# Mutating a minibinder against a CoA-binding domain protein

The target is a CoA-binding domain-containing protein from Pseudomonadota.

Target sequence: MTDDDIYEALQSARRIALVGASANPARPSHRVMHFLLNAGYDVVPVNPGLAGQNLLGQEVVARLSDIKGHVDMIDIFRAPEHVPQVVTEALAKFPDLSTIWMQLGVVHEEAAREARERGVTVIMDRCPAIEYPRLMS

Starting binder sequence: SAAMAAEMRRIKERLMRRADGLDEAALQRWKRENAEEAREEFRAVAEKYGYDDFDWDTMDPDDLFSLN

Modelled complex:
Amino acid sequence: MTDDDIYEALQSARRIALVGASANPARPSHRVMHFLLNAGYDVVPVNPGLAGQNLLGQEVVARLSDIKGHVDMIDIFRAPEHVPQVVTEALAKFPDLSTIWMQLGVVHEEAAREARERGVTVIMDRCPAIEYPRLMS
Amino acid sequence: SAAMAAEMRRIKERLMRRADGLDEAALQRWKRENAEEAREEFRAVAEKYGYDDFDWDTMDPDDLFSLN
């Protein structure tokens, strides 16, 4: 994945589904969600255990299929063994999905191949809170 | 689903009443000690509503008991 691919993904995204959202401020997904909101993205947090609650001003949904409207990017904070399910759901729910972004320590080559075959940009083992200041400022 | 979210909220409210009056350190310990009970109840509710492929053992105790 090149810096141009990462730049284009961050520059073109508007609405991001954040899978593995947490109410604990010490968790990376909480900090990254806060960053993305401050950077101007619309963020939909996804966590079945928090469904219906308010997280950083956003209503949490239980799963991707509960999201109304389209999403440009999926940001995945799940362990690698759960990534294939997330990717399958995302590709089925969002035919116009542009990007799947797997967080630091999250890598799944087979799921990435599946998404790329459908024309989706896949970023792995990266954090938007690190790449955005590096590429967009 | 709204119905699932409502059931989970009722479970959280019931369990958290047992922690009334605890200071922050005691509350954090209480959440860890009672996380398994909460996971079992949430798993049952999630399965009832067709959300049966989530690994509840990975959920942070603070998230199990969040009421925002």

Every structure and binding effect described here is a computational prediction, not a measurement.

## Lys12Arg, Phe54Gln and Asp60Glu

Do arginine in place of the binder's Lys12, glutamine in place of Phe54 and glutamate in place of Asp60 compromise recognition of the target?

Prediction: Yes, recognition is compromised.

In the starting binder, Lys12 on helix 1 hydrogen-bonds to the backbone of target Gly49. Among its loop residues, Phe54 rests against target Pro48 and Arg78, while Asp60 hydrogen-bonds to target Asn24 and forms a salt bridge with Arg27. The mutant cannot be placed reliably, and no single mutation can be blamed. The starting binder remains the working design.

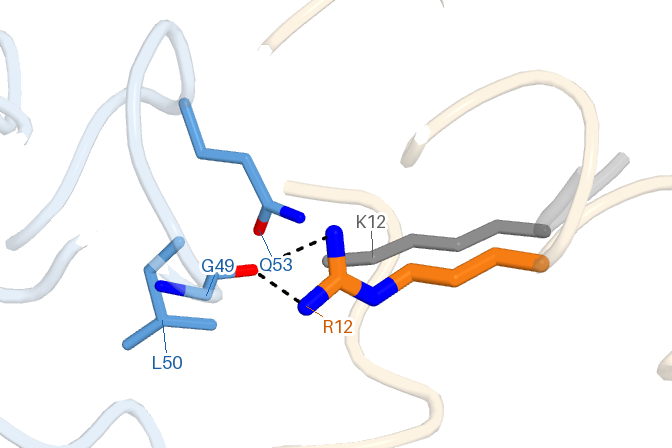
Arginine (orange) in place of Lys12 (gray), with target Gly49, Leu50 and Gln53 in blue. Dashes in these pictures mark polar contacts in a single prediction; the description keeps to bonds found in a majority of the models.

## Met8Lys

Would the binder bind better or worse with lysine in place of Met8?

Prediction: Far worse, apparently.

Met8, on helix 1, only grazes target Pro48 and Gly49. Lysine may bring a charge too near this uncharged loop, but the mutant's position is too uncertain to tell. Methionine stays.

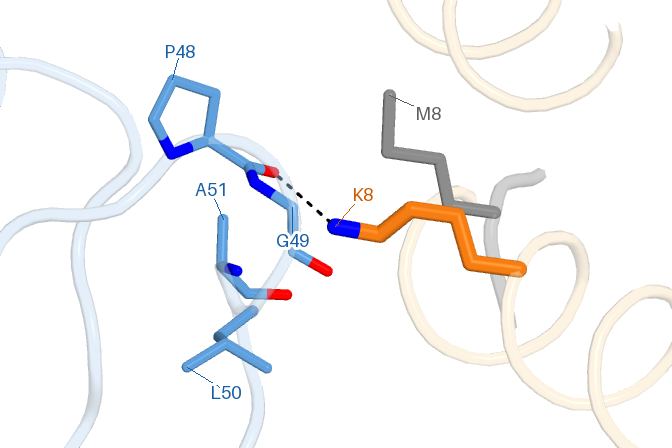
Lysine in place of Met8, with target Pro48, Gly49, Leu50 and Ala51.

## Asp55Tyr

Is tyrosine in place of Asp55 bad news for binding?

Prediction: Yes, binding suffers.

The binder's loop residue Asp55 lies against target His82. A bulky aromatic ring may not fit where the short aspartate does, though there is no dependable model of the new contacts. Aspartate is kept.

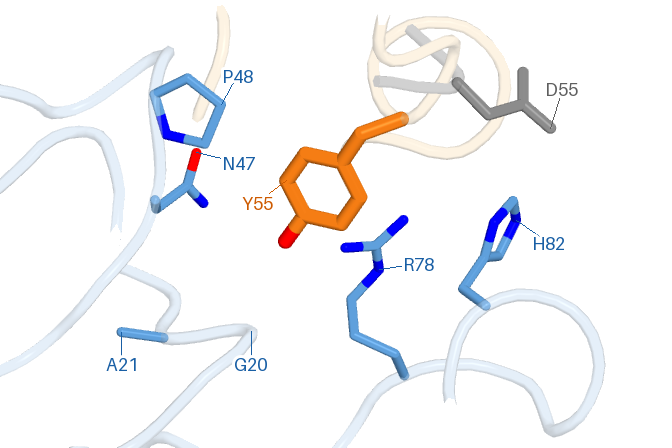
Tyrosine in place of Asp55, overlaid on the working design's pose, with target Pro48, Arg78 and His82.

## Lys12His, Gln28Leu and Leu67Phe

Do histidine in place of Lys12, leucine in place of Gln28 and phenylalanine in place of Leu67 reduce the binder's hold on the target?

Prediction: Yes, the hold is reduced.

Gln28, on helix 2, has no consistent target contact, and Leu67, in the tail, just brushes target Gln53. Histidine may be too short to preserve lysine's bond to target Gly49, but three mutations and an unresolved complex leave that a guess. None is carried forward.

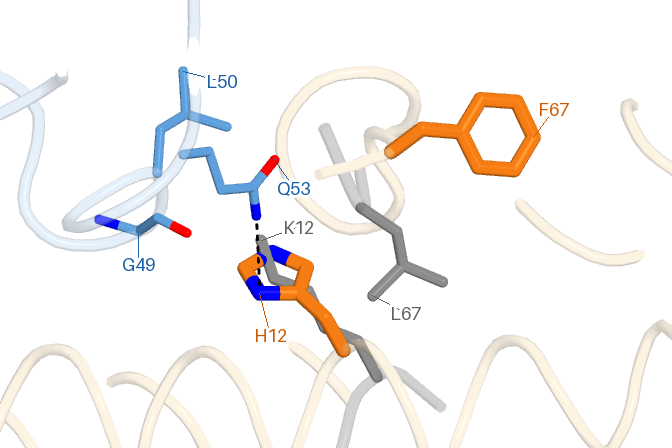
Histidine in place of Lys12 and phenylalanine in place of Leu67, with target Gly49, Leu50 and Gln53.

## Asp62Ile

With isoleucine in place of Asp62, is binding tightened or loosened?

Prediction: Greatly tightened, by the look of it.

Asp62, on helix 3, hydrogen-bonds to target Asn24, whereas isoleucine packs against that residue. Aspartate pays heavily to shed water at an interface, and a bond to a neutral partner may not repay the cost. Removing a negative charge near the binder's Asp60 and Asp63 could also help. This mutant becomes the working design.

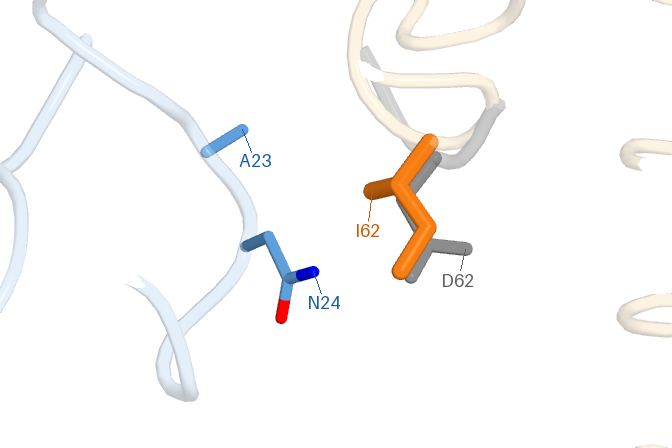
Isoleucine in place of Asp62, with target Ala23 and Asn24.

## Tyr49Arg, Met59Ile and Asp63Leu

What is the net effect of arginine in place of Tyr49, isoleucine in place of Met59 and leucine in place of Asp63?

Prediction: A large net loss in binding.

Tyr49, on helix 2, skims target Arg63, and the loop residue Met59 covers target Asn47, Pro48 and Gly49. Asp63, on helix 3, hydrogen-bonds to target Ser22, Asn47 and the Ala23 backbone. Leucine's side chain cannot make those bonds, so it is a likely suspect, although the mutations come together and yield no trustworthy pose. All three are dropped.

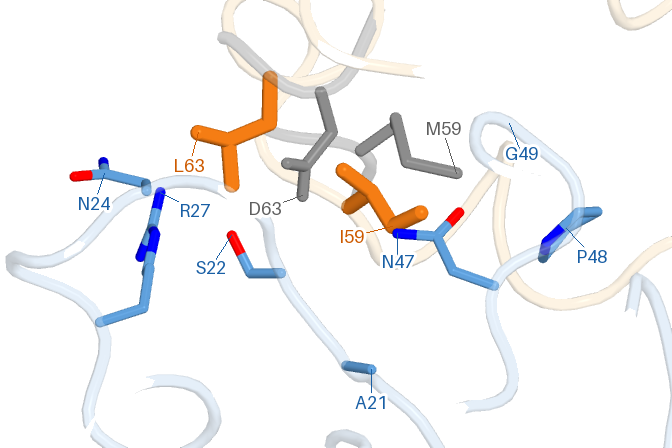
Leucine in place of Asp63 and isoleucine in place of Met59, overlaid on the working design's pose, with target Ser22, Asn47, Pro48 and Gly49.

## Asp60Val

Does valine in place of Asp60 compromise recognition of the target?

Prediction: Yes, recognition is severely compromised.

Valine can supply neither aspartate's salt bridge to target Arg27 nor a side-chain hydrogen bond to target Asn24. The mutant's placement is uncertain, but the contrast with position 62 suggests that an aspartate is harder to spare when it has a positive partner. Asp60 stays.

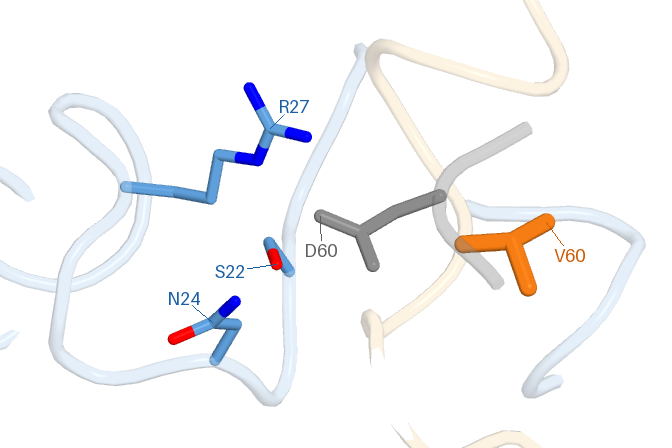
Valine in place of Asp60, with target Ser22, Asn24 and Arg27.

## Leu67Val

Would the binder bind better or worse with valine in place of Leu67?

Prediction: Neither, it should be similar.

Both residues make only glancing contact with target Gln53, so the smaller one probably has little to lose. Elsewhere, binder Asp53 comes near the similarly charged target Glu89. The working design is unchanged.

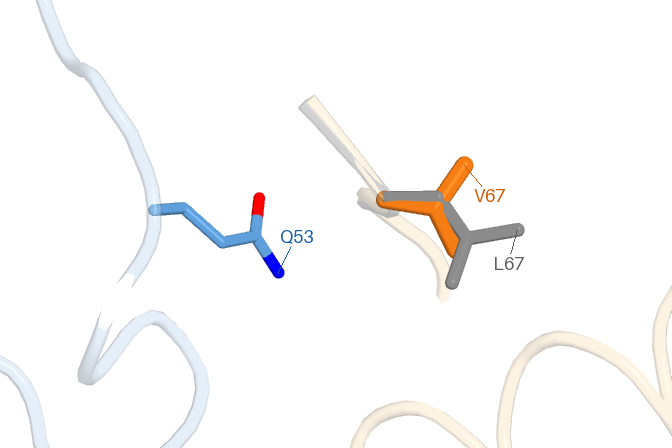
Valine in place of Leu67, with target Gln53.

## Asp52Thr, Met59Val and Leu67Val

Are threonine in place of Asp52, valine in place of Met59 and valine in place of Leu67 bad news for binding?

Prediction: No, good news: binding rises.

Loop position 52 has no steady partner before or after. Val59 trades methionine's packing for a light touch on target Asn47 and Gly49, while the Val67 backbone gains a hydrogen bond to target Gln53. Val67 alone is neutral, so the gain presumably involves the other mutations, but the contacts do not settle how. All three join the working design.

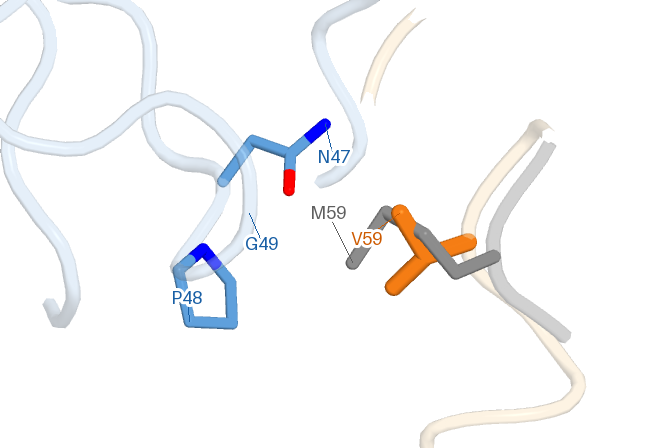
Valine in place of Met59, with target Asn47, Pro48 and Gly49.

## Ala5Gly, Asp53Gly and Asp63Asn

Do glycine in place of Ala5, glycine in place of Asp53 and asparagine in place of Asp63 reduce the binder's hold?

Prediction: Yes, the hold is sharply reduced.

Ala5, on helix 1, sits against target Ala51, and the loop backbone at Asp53 bonds to target Gln85. Glycines could make both segments floppier. Asparagine keeps the shape of Asp63 but loses its charge and swaps an acceptor for a donor, perhaps upsetting the bonds to target Ser22, Ala23 and Asn47. No reliable complex emerges, and the causes cannot be separated. The mutant is set aside.

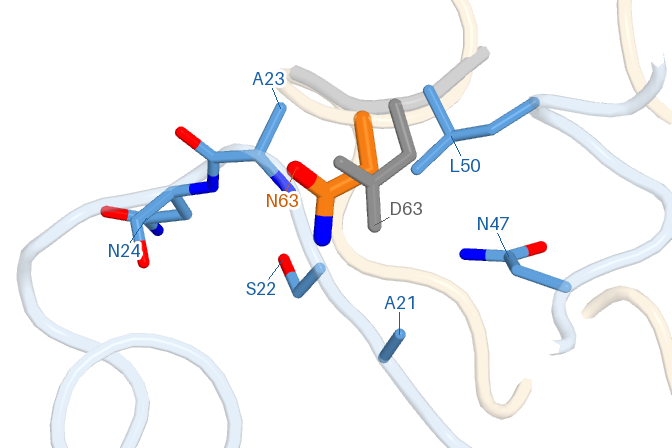
Asparagine in place of Asp63, overlaid on the working design's pose, with target Ser22, Ala23, Asn47 and Leu50.

## Ser66Thr

With threonine in place of Ser66, is binding tightened or loosened?

Prediction: Tightened, it seems.

Ser66, in the binder's tail, hydrogen-bonds to target Gln53 through both backbone and side chain. Threonine instead leans on target Leu50. Binder Val67 also loses its bond to target Gln53, while binder Asn68 gains packing against target Asn54. Threonine's extra methyl group plausibly suits the nonpolar leucine well enough to outweigh the lost bonds. Thr66 is carried forward.

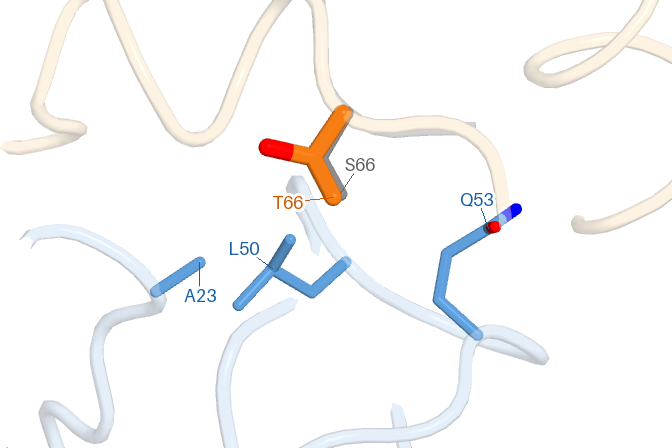
Threonine in place of Ser66, with target Ala23, Leu50 and Gln53.

## Thr66Val

What is the net effect on binding of valine in place of Thr66?

Prediction: Essentially no net effect.

Valine has threonine's branched shape without its hydroxyl. It keeps the contact with target Leu50 and also meets Gln53, suggesting that shape matters more here than hydrogen bonding. The working design keeps threonine.

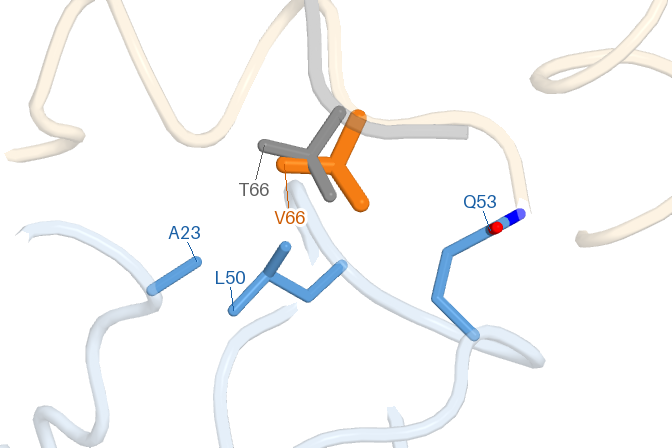
Valine in place of Thr66, with target Ala23, Leu50 and Gln53.

## Phe54Val

Does valine in place of Phe54 compromise recognition of the target?

Prediction: Yes, recognition is weakened.

Phenylalanine spans target Pro48 and Arg78, but valine reaches only the proline. Other contacts shift too: binder Trp56 loses its packing on target Gly49, and binder Asp55 switches from packing to hydrogen bonding with target His82. The broad ring probably helps seat this whole binder loop. Phe54 stays.

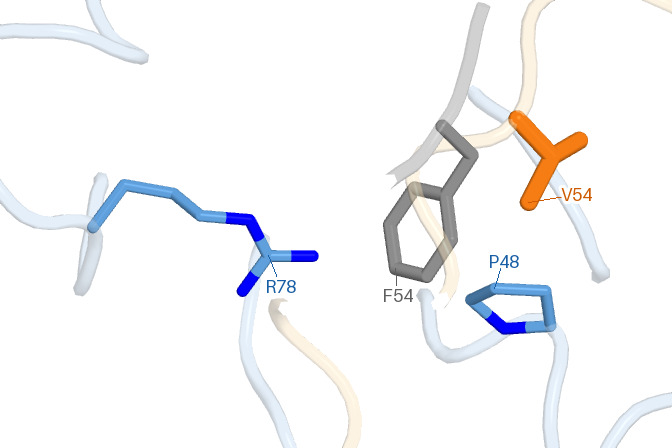
Valine in place of Phe54, with target Pro48 and Arg78.

## Thr58Asp, Val59Met and Ile62Asp

Would binding be better or worse with aspartate in place of Thr58, methionine in place of Val59 and aspartate in place of Ile62?

Prediction: Much worse, apparently.

The loop residue Thr58 rests on target His82, which aspartate only grazes. Met59 packs against target Asn47, binder Asp63 loses its bond to that residue, and Asp62 scarcely reaches target Asn24. Losing Ile62 probably contributes, given its effect alone, but the others may share the blame. None is kept.

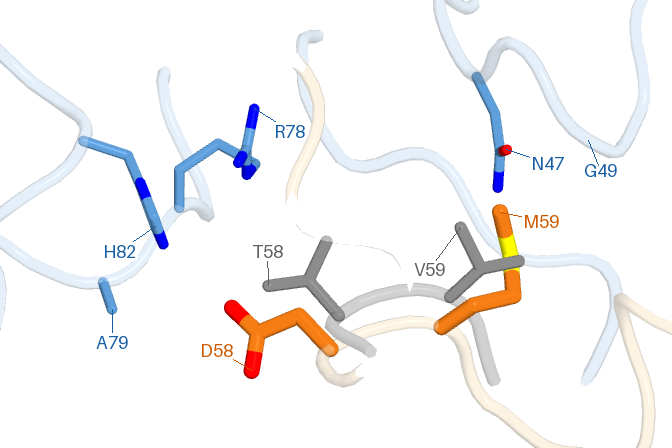
Aspartate in place of Thr58 and methionine in place of Val59, with target Asn47, Gly49, Ala79 and His82.

## Val59Met, Ile62Asp and Thr66Ala

Are methionine in place of Val59, aspartate in place of Ile62 and alanine in place of Thr66 bad news for binding?

Prediction: Yes, binding suffers badly.

Met59 lies against target Asn47 and Pro48. Asp62 both touches and hydrogen-bonds to target Asn24, while binder Asp60 loses its packing there. Ala66 gives up target Leu50 for a backbone bond to Gln53. The added hydrogen bonds seem a poor trade for the branched side chains, though no mutation is isolated here. The working design stands.

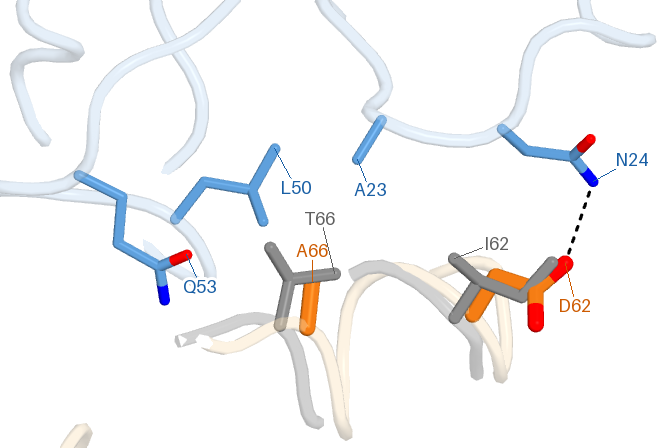
Alanine in place of Thr66 and aspartate in place of Ile62, with target Ala23, Asn24, Leu50 and Gln53.

## Met4Arg

Does arginine in place of Met4 reduce how well the binder holds on?

Prediction: Yes, the hold is greatly reduced.

Met4, on helix 1, brushes target Ala62. Arginine lightly touches target Pro48, Ala51 and Ala62, none of which can balance its charge. Binder Ala5 and Asn68 lose their packing on target Ala51 and Asn54, respectively, while binder Met8 settles against target Gly49. An unpaired charge may be responsible, though these modest shifts do not fully explain the loss. Met4 stays.

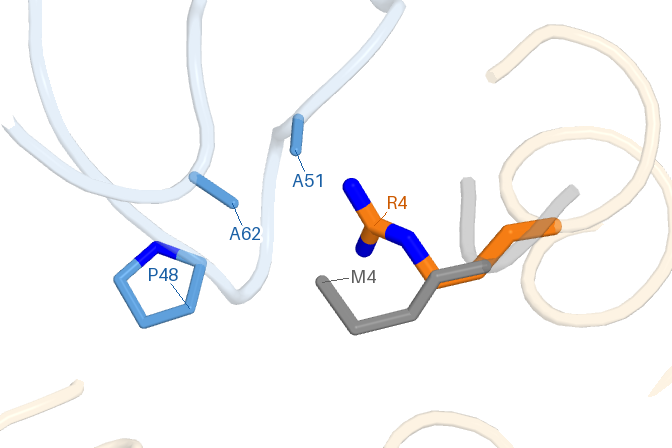
Arginine in place of Met4, with target Pro48, Ala51 and Ala62.

## The best-ranked design

The best design in the series carries Thr52, Val59, Ile62, Thr66 and Val67. It is predicted to bind far better than the start, with a confidently modelled interface.

Final sequence: SAAMAAEMRRIKERLMRRADGLDEAALQRWKRENAEEAREEFRAVAEKYGYTDFDWDTVDPIDLFTVN

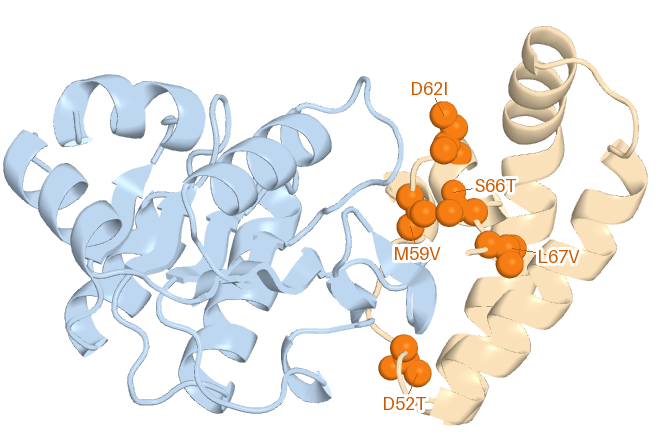
The final complex, with the target pale blue, the binder pale orange and side chains that differ from the start as orange spheres.

## What this target wants from a binder

The predictions favor aspartate at binder position 60, paired with target Arg27 and Asn24. They also favor aspartate at 63, bonded to target Ser22, Ala23 and Asn47, although that evidence comes only from combined mutations.

Around these polar anchors, they favor packing: isoleucine at 62 against target Asn24, threonine or valine at 66 against target Leu50, and phenylalanine at 54 across target Pro48 and Arg78. The binder's Tyr51 and Trp56, neither of them varied, add aromatic contacts on target Pro48. Its Lys12 bonds to the target's Gly49 backbone, and its compact Asp55 and Thr58 rest on target His82.

The predictions argue against lysine at binder position 8 or arginine at 4, a bulky ring at 55, a small side chain at 54, and a nonpolar one at 60. They also discourage counting hydrogen bonds as automatic gains: at both 62 and 66, computed binding improves when such bonds give way to packing.